The target is a bacterial ribonuclease H: MIEIYTDGACLNNPGPGGWGVIILKKDKKIVFGGNEIETTNNRMELTAVIEGLKQISKETPVKIFSDSAYVINTMTKNWKRKKNNDLWDALDNQVLSRIIEWNWVKGHAGNLFNEEADKIAYSEALKIQKQIEEN

The starting minibinder is: LEEEIERVIEELERVLARRRRRLRARGGSSEEQAREMAVLAQLRAQFRVRAARYQRNRQARPESEFEDILEQLELMLEYLQELEEKERQQ

In silico complex, binder last:
Amino acid sequence: MIEIYTDGACLNNPGPGGWGVIILKKDKKIVFGGNEIETTNNRMELTAVIEGLKQISKETPVKIFSDSAYVINTMTKNWKRKKNNDLWDALDNQVLSRIIEWNWVKGHAGNLFNEEADKIAYSEALKIQKQIEEN
Amino acid sequence: LEEEIERVIEELERVLARRRRRLRARGGSSEEQAREMAVLAQLRAQFRVRAARYQRNRQARPESEFEDILEQLELMLEYLQELEEKERQQ
């Protein structure tokens, strides 16, 4: 199965935020991220998963690794969706007709790809914060 | 907001402990019990991460992280309370 590691970050929650994705495909590693000027940590965690899944065809089974209990437990334990339904709807569309294994990982506990995704997310948040400050 | 987070943390400590006692006392297959105990262990780990982050940040920082912490802890608490209610009605 293809492995997708995701993380989100937000500097002043709400505030400038970023997300990071690492995809492990056979012996290839694909690394990317993005940012938003005004967001929350939970929104960036969701966005990371959505954007990671967009890169993989729906026929290909995937393992998703996230340190977000918010994302993992909503998808595996049907926690209530009180906020962010625009992103939950987008995630549901990406999940439809896929085979996904959802894996919670403890953040900052030595999982190298989770830590790398975290660094990407944080770097993206800093990037957009710096652009705001230069204005 | 801190008082509310602290109340939810205290309630979660009680609910998680109560669920562990109920799972250990309840009969069933050893495989089924192992699965339910593993789910509980993961919820406890997730709770500890958020409780610890709250404690580290309580004096230094701010309200911006506390809303996300409170939201996640309340969702966990609601989930566990709903499980208890279903089991009481069986």

All structures and outcomes here are computed predictions, and none has been tested experimentally.

The binder's Asp68, in helix 3, hydrogen-bonds to the target's Asn13. Does p.Asp68Glu give the target a stronger partner than the reference, meaning the best design so far?

Yes, a stronger partner is predicted. Glu68 keeps that bond, adds hydrogen bonds to the target's Thr40 and to the side chain and backbone of Asn42, and rests against Asn42. The extra methylene probably brings the carboxylate within reach of this polar cluster. This candidate becomes the reference.

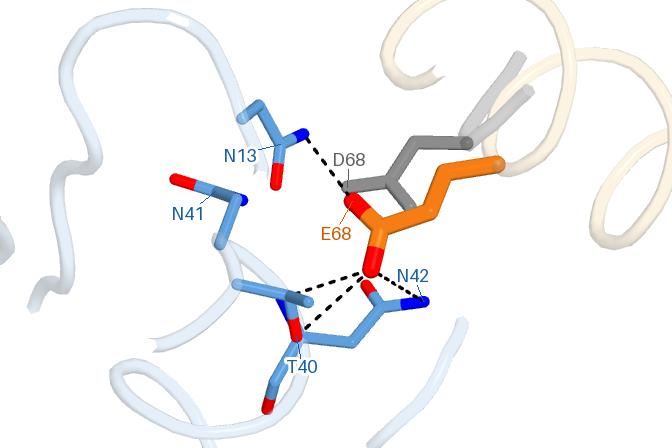
The p.Asp68Glu mutation, with the old side chain in gray, the new one in orange and the target's Asn13, Thr40, Asn41 and Asn42 in blue. These views use one predicted model apiece and draw its polar contacts as dashes; a bond that most other predictions lack is treated as absent in the text.

In helix 2, the binder's Gln46 lies against the target's Ala69 and Trp104 and hydrogen-bonds to Asn73. Does p.Gln46Trp improve affinity?

No, predicted affinity drops sharply. The candidate has no reliable placement on the target, so its contacts cannot be read. A bulky indole may be unable to reproduce the fit and hydrogen bonding of the amide. Gln46 stays.

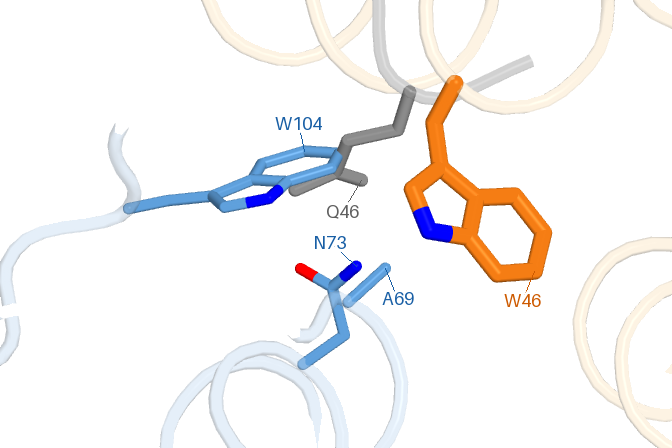
The p.Gln46Trp mutation beside the target's Ala69, Asn73 and Trp104.

What does p.Gln46Met do to binding, at the same spot among the target's Ala69, Asn73 and Trp104?

It severely impairs predicted binding, and again no dependable complex emerges. Methionine is close to glutamine in size and flexibility, which suggests that the missing amide matters more than bulk. The reference is unchanged.

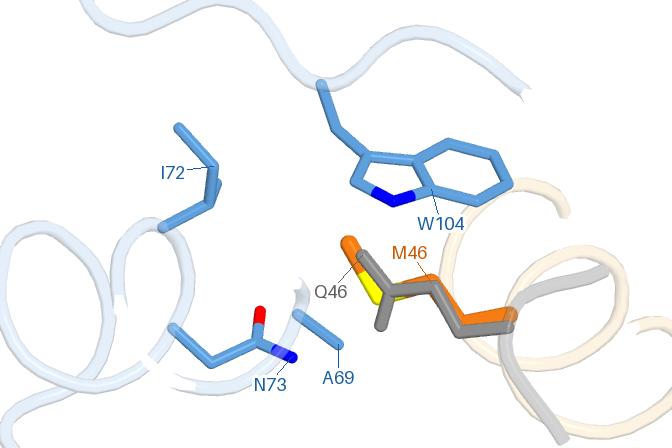
The p.Gln46Met mutation with the target's Ala69, Ile72, Asn73 and Trp104.

The binder's Glu78, in helix 3, forms salt bridges with the target's Lys80 and Lys82 and leans on Lys80. Would you expect p.Glu78Arg to improve, impair or maintain binding?

It is expected to impair binding greatly. How this candidate would sit on the target is uncertain, but a positive charge facing these lysines would plausibly turn attraction into repulsion. Glu78 is kept.

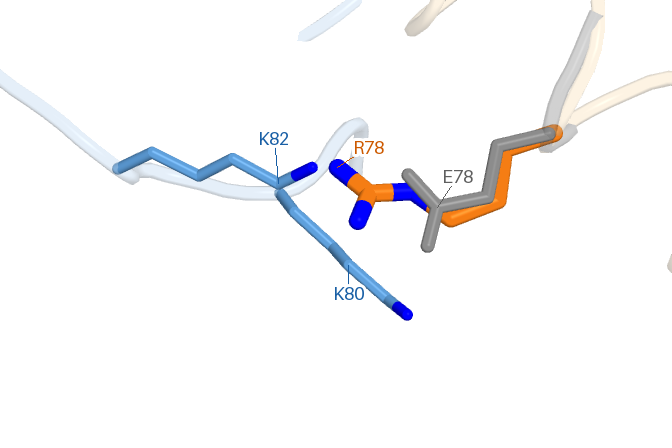
The p.Glu78Arg variant laid onto the reference's pose, near the target's Lys80 and Lys82.

How is binding affected by p.Glu78Leu, which puts an uncharged side chain in place of the acid paired with those lysines?

Very negatively, in the prediction, and this candidate also lacks a trustworthy pose. Leucine brings no charge repulsion, so losing the salt bridges may be enough to explain both results at this position. It is set aside.

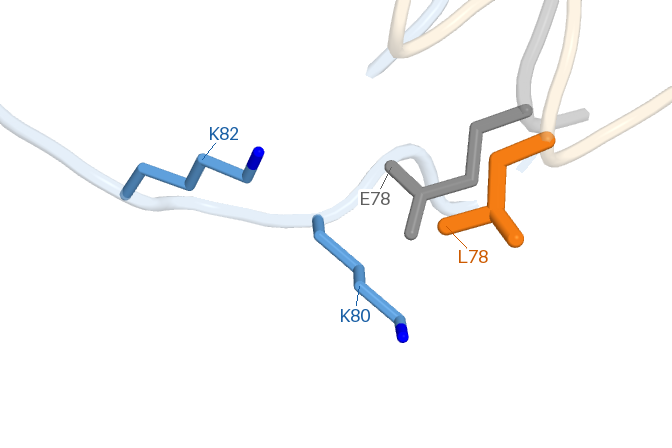
The p.Glu78Leu mutation near the target's Lys80 and Lys82.

The binder's Glu68 hydrogen-bonds to the target's Asn13, Thr40 and Asn42. Is p.Glu68Leu a gain, a loss or neutral for binding?

A large predicted loss, with no well-defined binding arrangement. A leucine side chain cannot form hydrogen bonds. Taken with the aspartate result, this suggests that the site needs both a polar tip and enough length to deliver it. Glu68 remains.

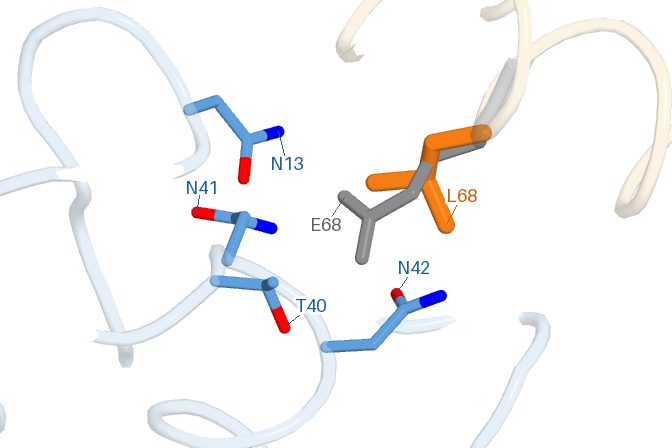
The p.Glu68Leu variant laid onto the reference's pose, with the target's Asn13, Thr40, Asn41 and Asn42.

The binder's Leu43, in helix 2, packs against the target's Lys77. Does p.Leu43Phe make a stronger partner than the reference?

No, it is modelled as a weaker one. Phe43 only grazes the target's Asn73, Lys77 and Trp79. The binder's Val39 now meets Lys77, but its Glu68 loses the bond to the target's Thr40, and its Leu75 comes away from the target's Tyr70. The rigid ring may fit poorly and shift the binder. Leu43 is retained.

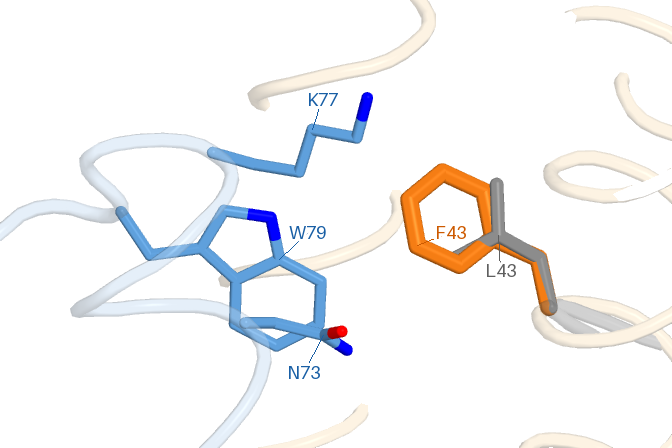
The p.Leu43Phe mutation with the target's Asn73, Lys77 and Trp79.

One helical turn away, the binder's Val39 just brushes the target's Lys77. Does p.Val39Asp improve affinity?

Yes, computed affinity improves. Asp39 forms a salt bridge with Lys77, so the likely benefit is that a marginal nonpolar contact becomes a pairing of opposite charges. The new reference carries Asp39 along with Glu68.

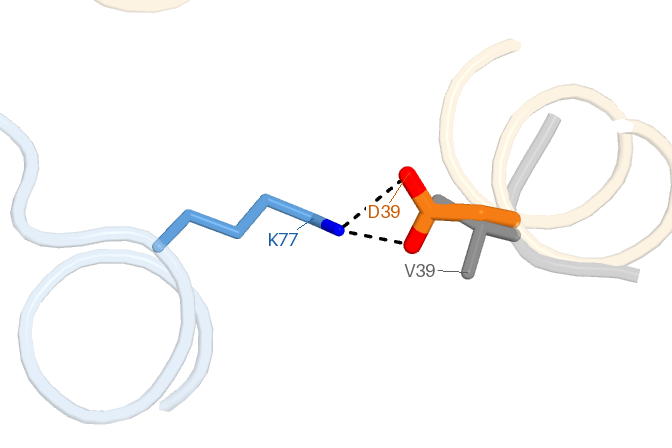
The p.Val39Asp mutation beside the target's Lys77.

The binder's Glu65, in the loop before helix 3, shares a backbone-to-backbone hydrogen bond with the target's Asn13. What does p.Glu65Phe do to binding?

It leaves predicted binding about the same. Phe65 makes only slight contact with Asn13, while the binder's Gln72 settles against the target's Tyr70. The original bond did not involve the side chain, which may be why the exchange matters little. The reference keeps Glu65.

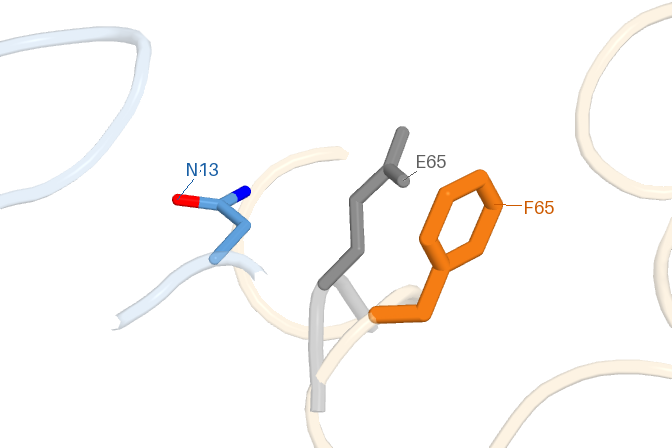
The p.Glu65Phe mutation near the target's Asn13.

Next door in the loop, the binder's Ser64 hydrogen-bonds to the backbone of the target's Asn13. Is p.Ser64Gly likely to improve, impair or maintain binding?

The prediction is that it roughly maintains it. Gly64 has no hydroxyl and scarcely reaches Asn13, so the serine's bond appears to contribute little. The mutation is not carried forward.

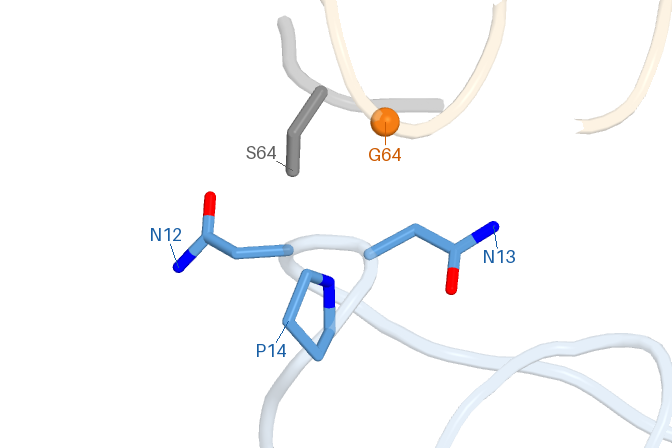
The p.Ser64Gly mutation with the target's Asn12, Asn13 and Pro14.

The binder's Gln46 still contacts the target's Ala69 and Trp104 and bonds to Asn73. How is binding affected by p.Gln46Ile?

The modelled effect is strongly negative. Ile46 preserves the packing on Ala69 and Trp104 but cannot bond to Asn73. Farther off, the binder's Glu68 loses its hydrogen bonds to the target's Thr40 and Asn42. Glutamine's amide may help position the binder as a whole, and it stays.

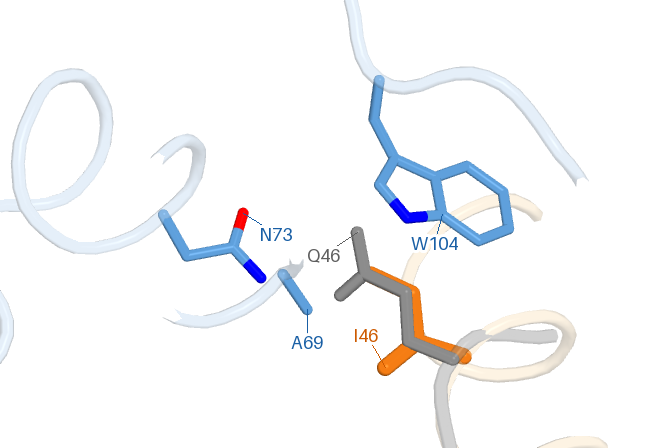
The p.Gln46Ile mutation with the target's Ala69, Asn73 and Trp104.

In helix 3, the binder's Met76 rests on the target's Trp79. Would you label p.Met76Leu a gain, a loss or neutral?

A heavy loss, by the prediction. Leu76 still rests on Trp79, and the binder's Gln72 even gains a hydrogen bond to the target's Asn42, so the contacts do not explain the drop. Perhaps flexible, unbranched methionine follows the indole surface more closely. Met76 is kept.

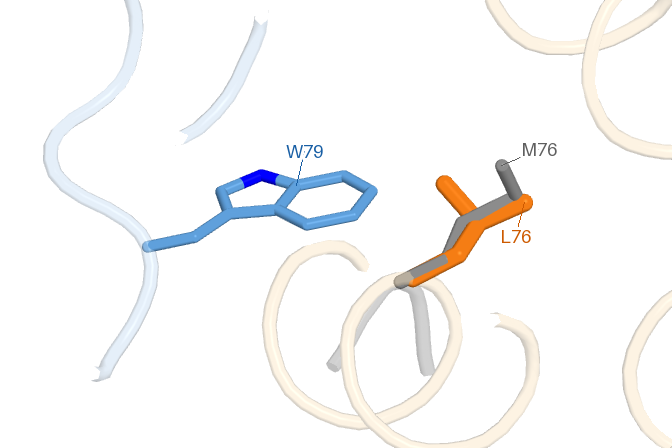
The p.Met76Leu mutation beside the target's Trp79.

The binder's Gln72, also in helix 3, lightly touches the target's Ala69, Tyr70 and Trp79. Does p.Gln72Glu give the target a stronger partner?

Yes, the candidate is predicted to bind more strongly. Glu72 makes the same faint contacts, so no new interaction accounts for the gain. One possibility is longer-range attraction between the added negative charge and this lysine-rich face of the target. Glu72 joins Asp39 and Glu68 in the reference.

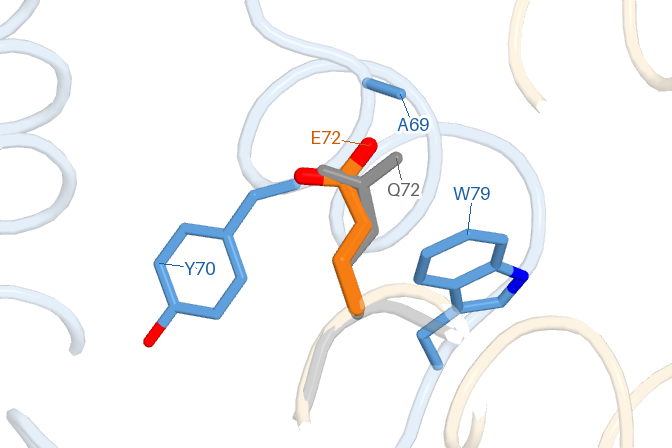
The p.Gln72Glu mutation with the target's Ala69, Tyr70 and Trp79.

The binder's Tyr79, in helix 3, lies against the target's Lys77 and Trp79. Does p.Tyr79Phe improve affinity?

No, predicted affinity is essentially steady. Phe79 keeps both contacts, and the binder's Ser64 and Glu65 pick up hydrogen bonds to the backbone of the target's Asn13. The ring seems to do the work, with little help from the hydroxyl. The reference keeps its tyrosine.

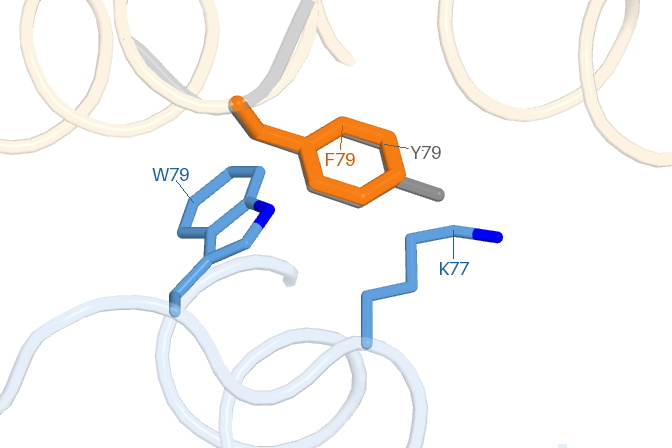
The p.Tyr79Phe mutation with the target's Lys77 and Trp79.

What does p.Met76Val do to binding, shortening the binder side chain that lies on the target's Trp79?

It greatly impairs computed binding. Val76 still meets Trp79, and the binder's Glu72 gains a bond to the target's Asn42 and contact with Tyr70. However, the binder's Leu75 leaves the target's Tyr70 and Lys82, and its Glu82 loses a salt bridge to the target's Lys80. A branched residue here may change how helix 3 sits. The candidate is dropped.

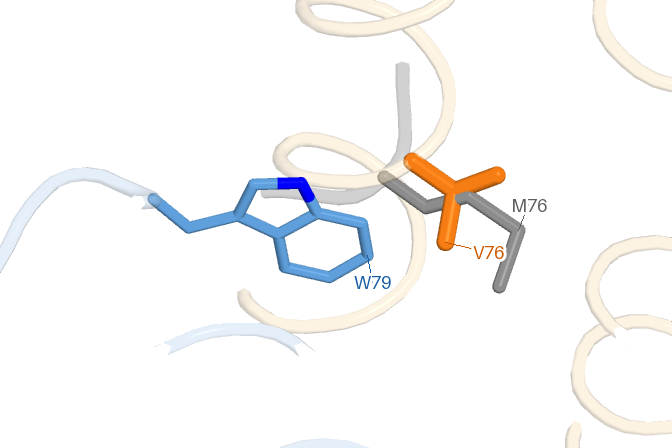
The p.Met76Val mutation beside the target's Trp79.

With Asp39 and Glu72 now in the binder, Gln46 has the same target partners: Ala69, Asn73 and Trp104. Would p.Gln46Trp improve, impair or maintain binding in this setting?

It is again expected to impair binding severely, although this time the contacts can be read. Trp46 packs against the target's Ala69, Trp79 and Trp104. The binder's Glu65 bonds to the target's Asn13 through the backbone, Glu71 contacts the target's Lys83, and Glu72 bonds to the target's Asn42. These additions apparently cannot replace glutamine's fit and its bond to Asn73. Gln46 stays.

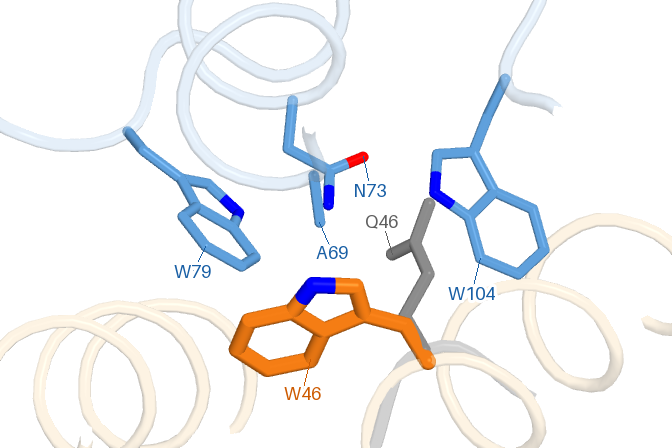
The p.Gln46Trp mutation with the target's Ala69, Asn73, Trp79 and Trp104.

The binder's Ser30, in helix 2, has no consistent contact with the target. How is binding affected by p.Ser30Thr?

Hardly at all, in the prediction. Thr30 makes no lasting contact either, and a conservative exchange outside the interface presumably has little to alter. The reference stands.

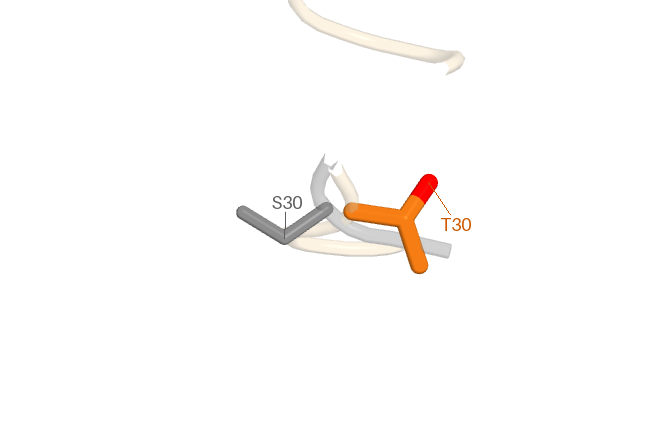
The p.Ser30Thr mutation, with no target residue close enough to be drawn.

Is p.Met76Ile, at the binder position resting on the target's Trp79, a gain, a loss or neutral?

A large computed loss. Ile76 stays on Trp79, but the binder's Leu75 loses the target's Tyr70, Lys80 and Lys82. The binder's Glu72 gains a bond to the target's Asn42 and contact with Tyr70, and Ser64 bonds to the backbone of the target's Asn13, without making up the difference. Leucine, valine and isoleucine are all branched, which suggests that methionine's shape counts beyond its hydrophobicity. Met76 remains.

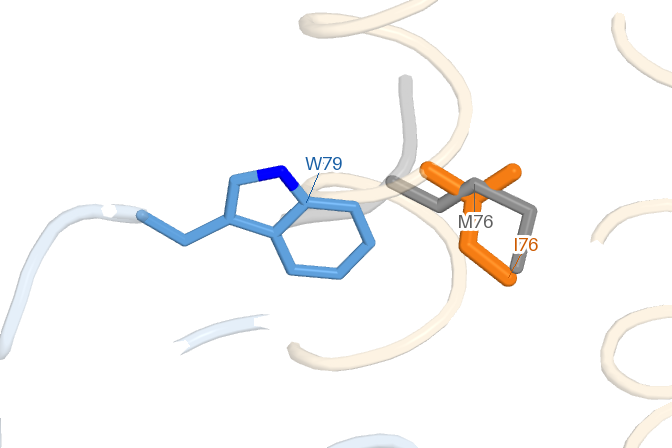
The p.Met76Ile mutation beside the target's Trp79.

The binder's Glu71, in helix 3, skims the target's Asn42, Tyr70 and Lys83. Does p.Glu71Asp make a stronger partner than the reference?

No, a roughly equivalent one is predicted. Asp71 forms a salt bridge with Lys83, and the binder's Glu65 gains a backbone hydrogen bond with the target's Asn13. The net charge is unchanged, and an ion pair at the edge of the interface may add little. Glu71 is kept.

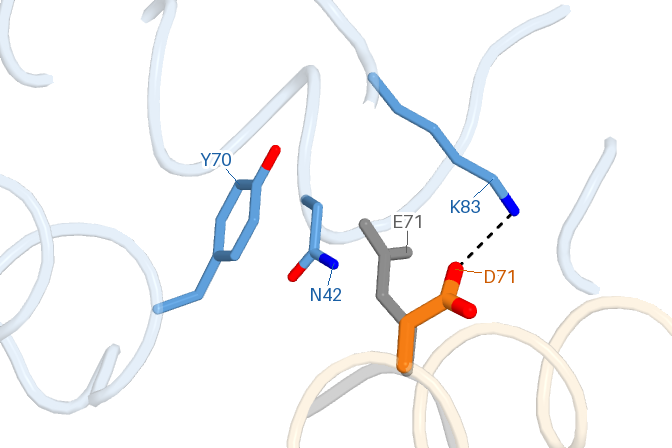
The p.Glu71Asp mutation with the target's Asn42, Tyr70 and Lys83.

The best design overall carries p.Val39Asp, p.Asp68Glu and p.Gln72Glu. It is predicted to bind far better than the starting design, and its interface is modelled with confidence.

Its sequence is: LEEEIERVIEELERVLARRRRRLRARGGSSEEQAREMADLAQLRAQFRVRAARYQRNRQARPESEFEEILEELELMLEYLQELEEKERQQ

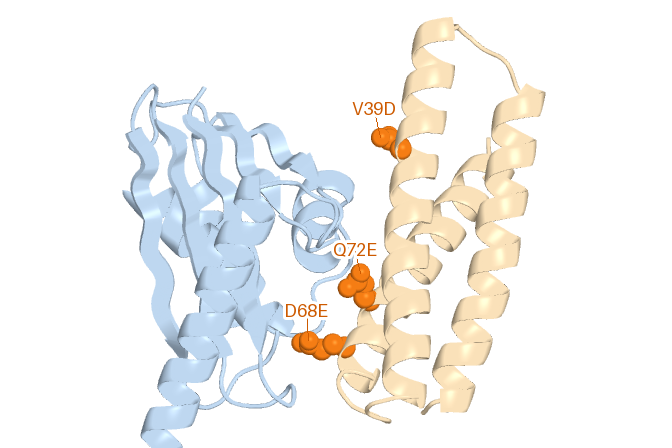
The final complex, with the target in pale blue, the binder in pale orange and the side chains that differ from the start as orange spheres.

The predictions favor a binder that presents a largely acidic face with a few closely fitted hydrophobic residues. On helix 3, position 68 needs a long polar side chain, best supplied by glutamate, to reach the target's Asn13, Thr40 and Asn42. The binder's Glu78 and Glu82 pair with the target's Lys82 and Lys80, respectively. Acids are also favored at binder positions 39 and 72, although neither has a firm contact in the final model.

The target's Trp79 gathers the binder's Leu75, Met76 and an aromatic ring at position 79, either tyrosine or phenylalanine. Leu75 also reaches the target's Tyr70, Lys80 and Lys82. On helix 2, position 46 calls for glutamine, which combines packing on the target's Ala69 and Trp104 with a hydrogen bond to Asn73. Around it, the binder's Gln42 and Ala45 cover Trp104, Leu43 meets the target's Lys77, and Val49 meets the target's Lys106.

The predictions argue against hydrophobic replacements at binder positions 46, 68 and 78, a positive charge at 78, branched side chains at 76 and phenylalanine at 43. Positions 30, 64, 65 and 71 tolerate the mutations tried, with no clear predicted benefit.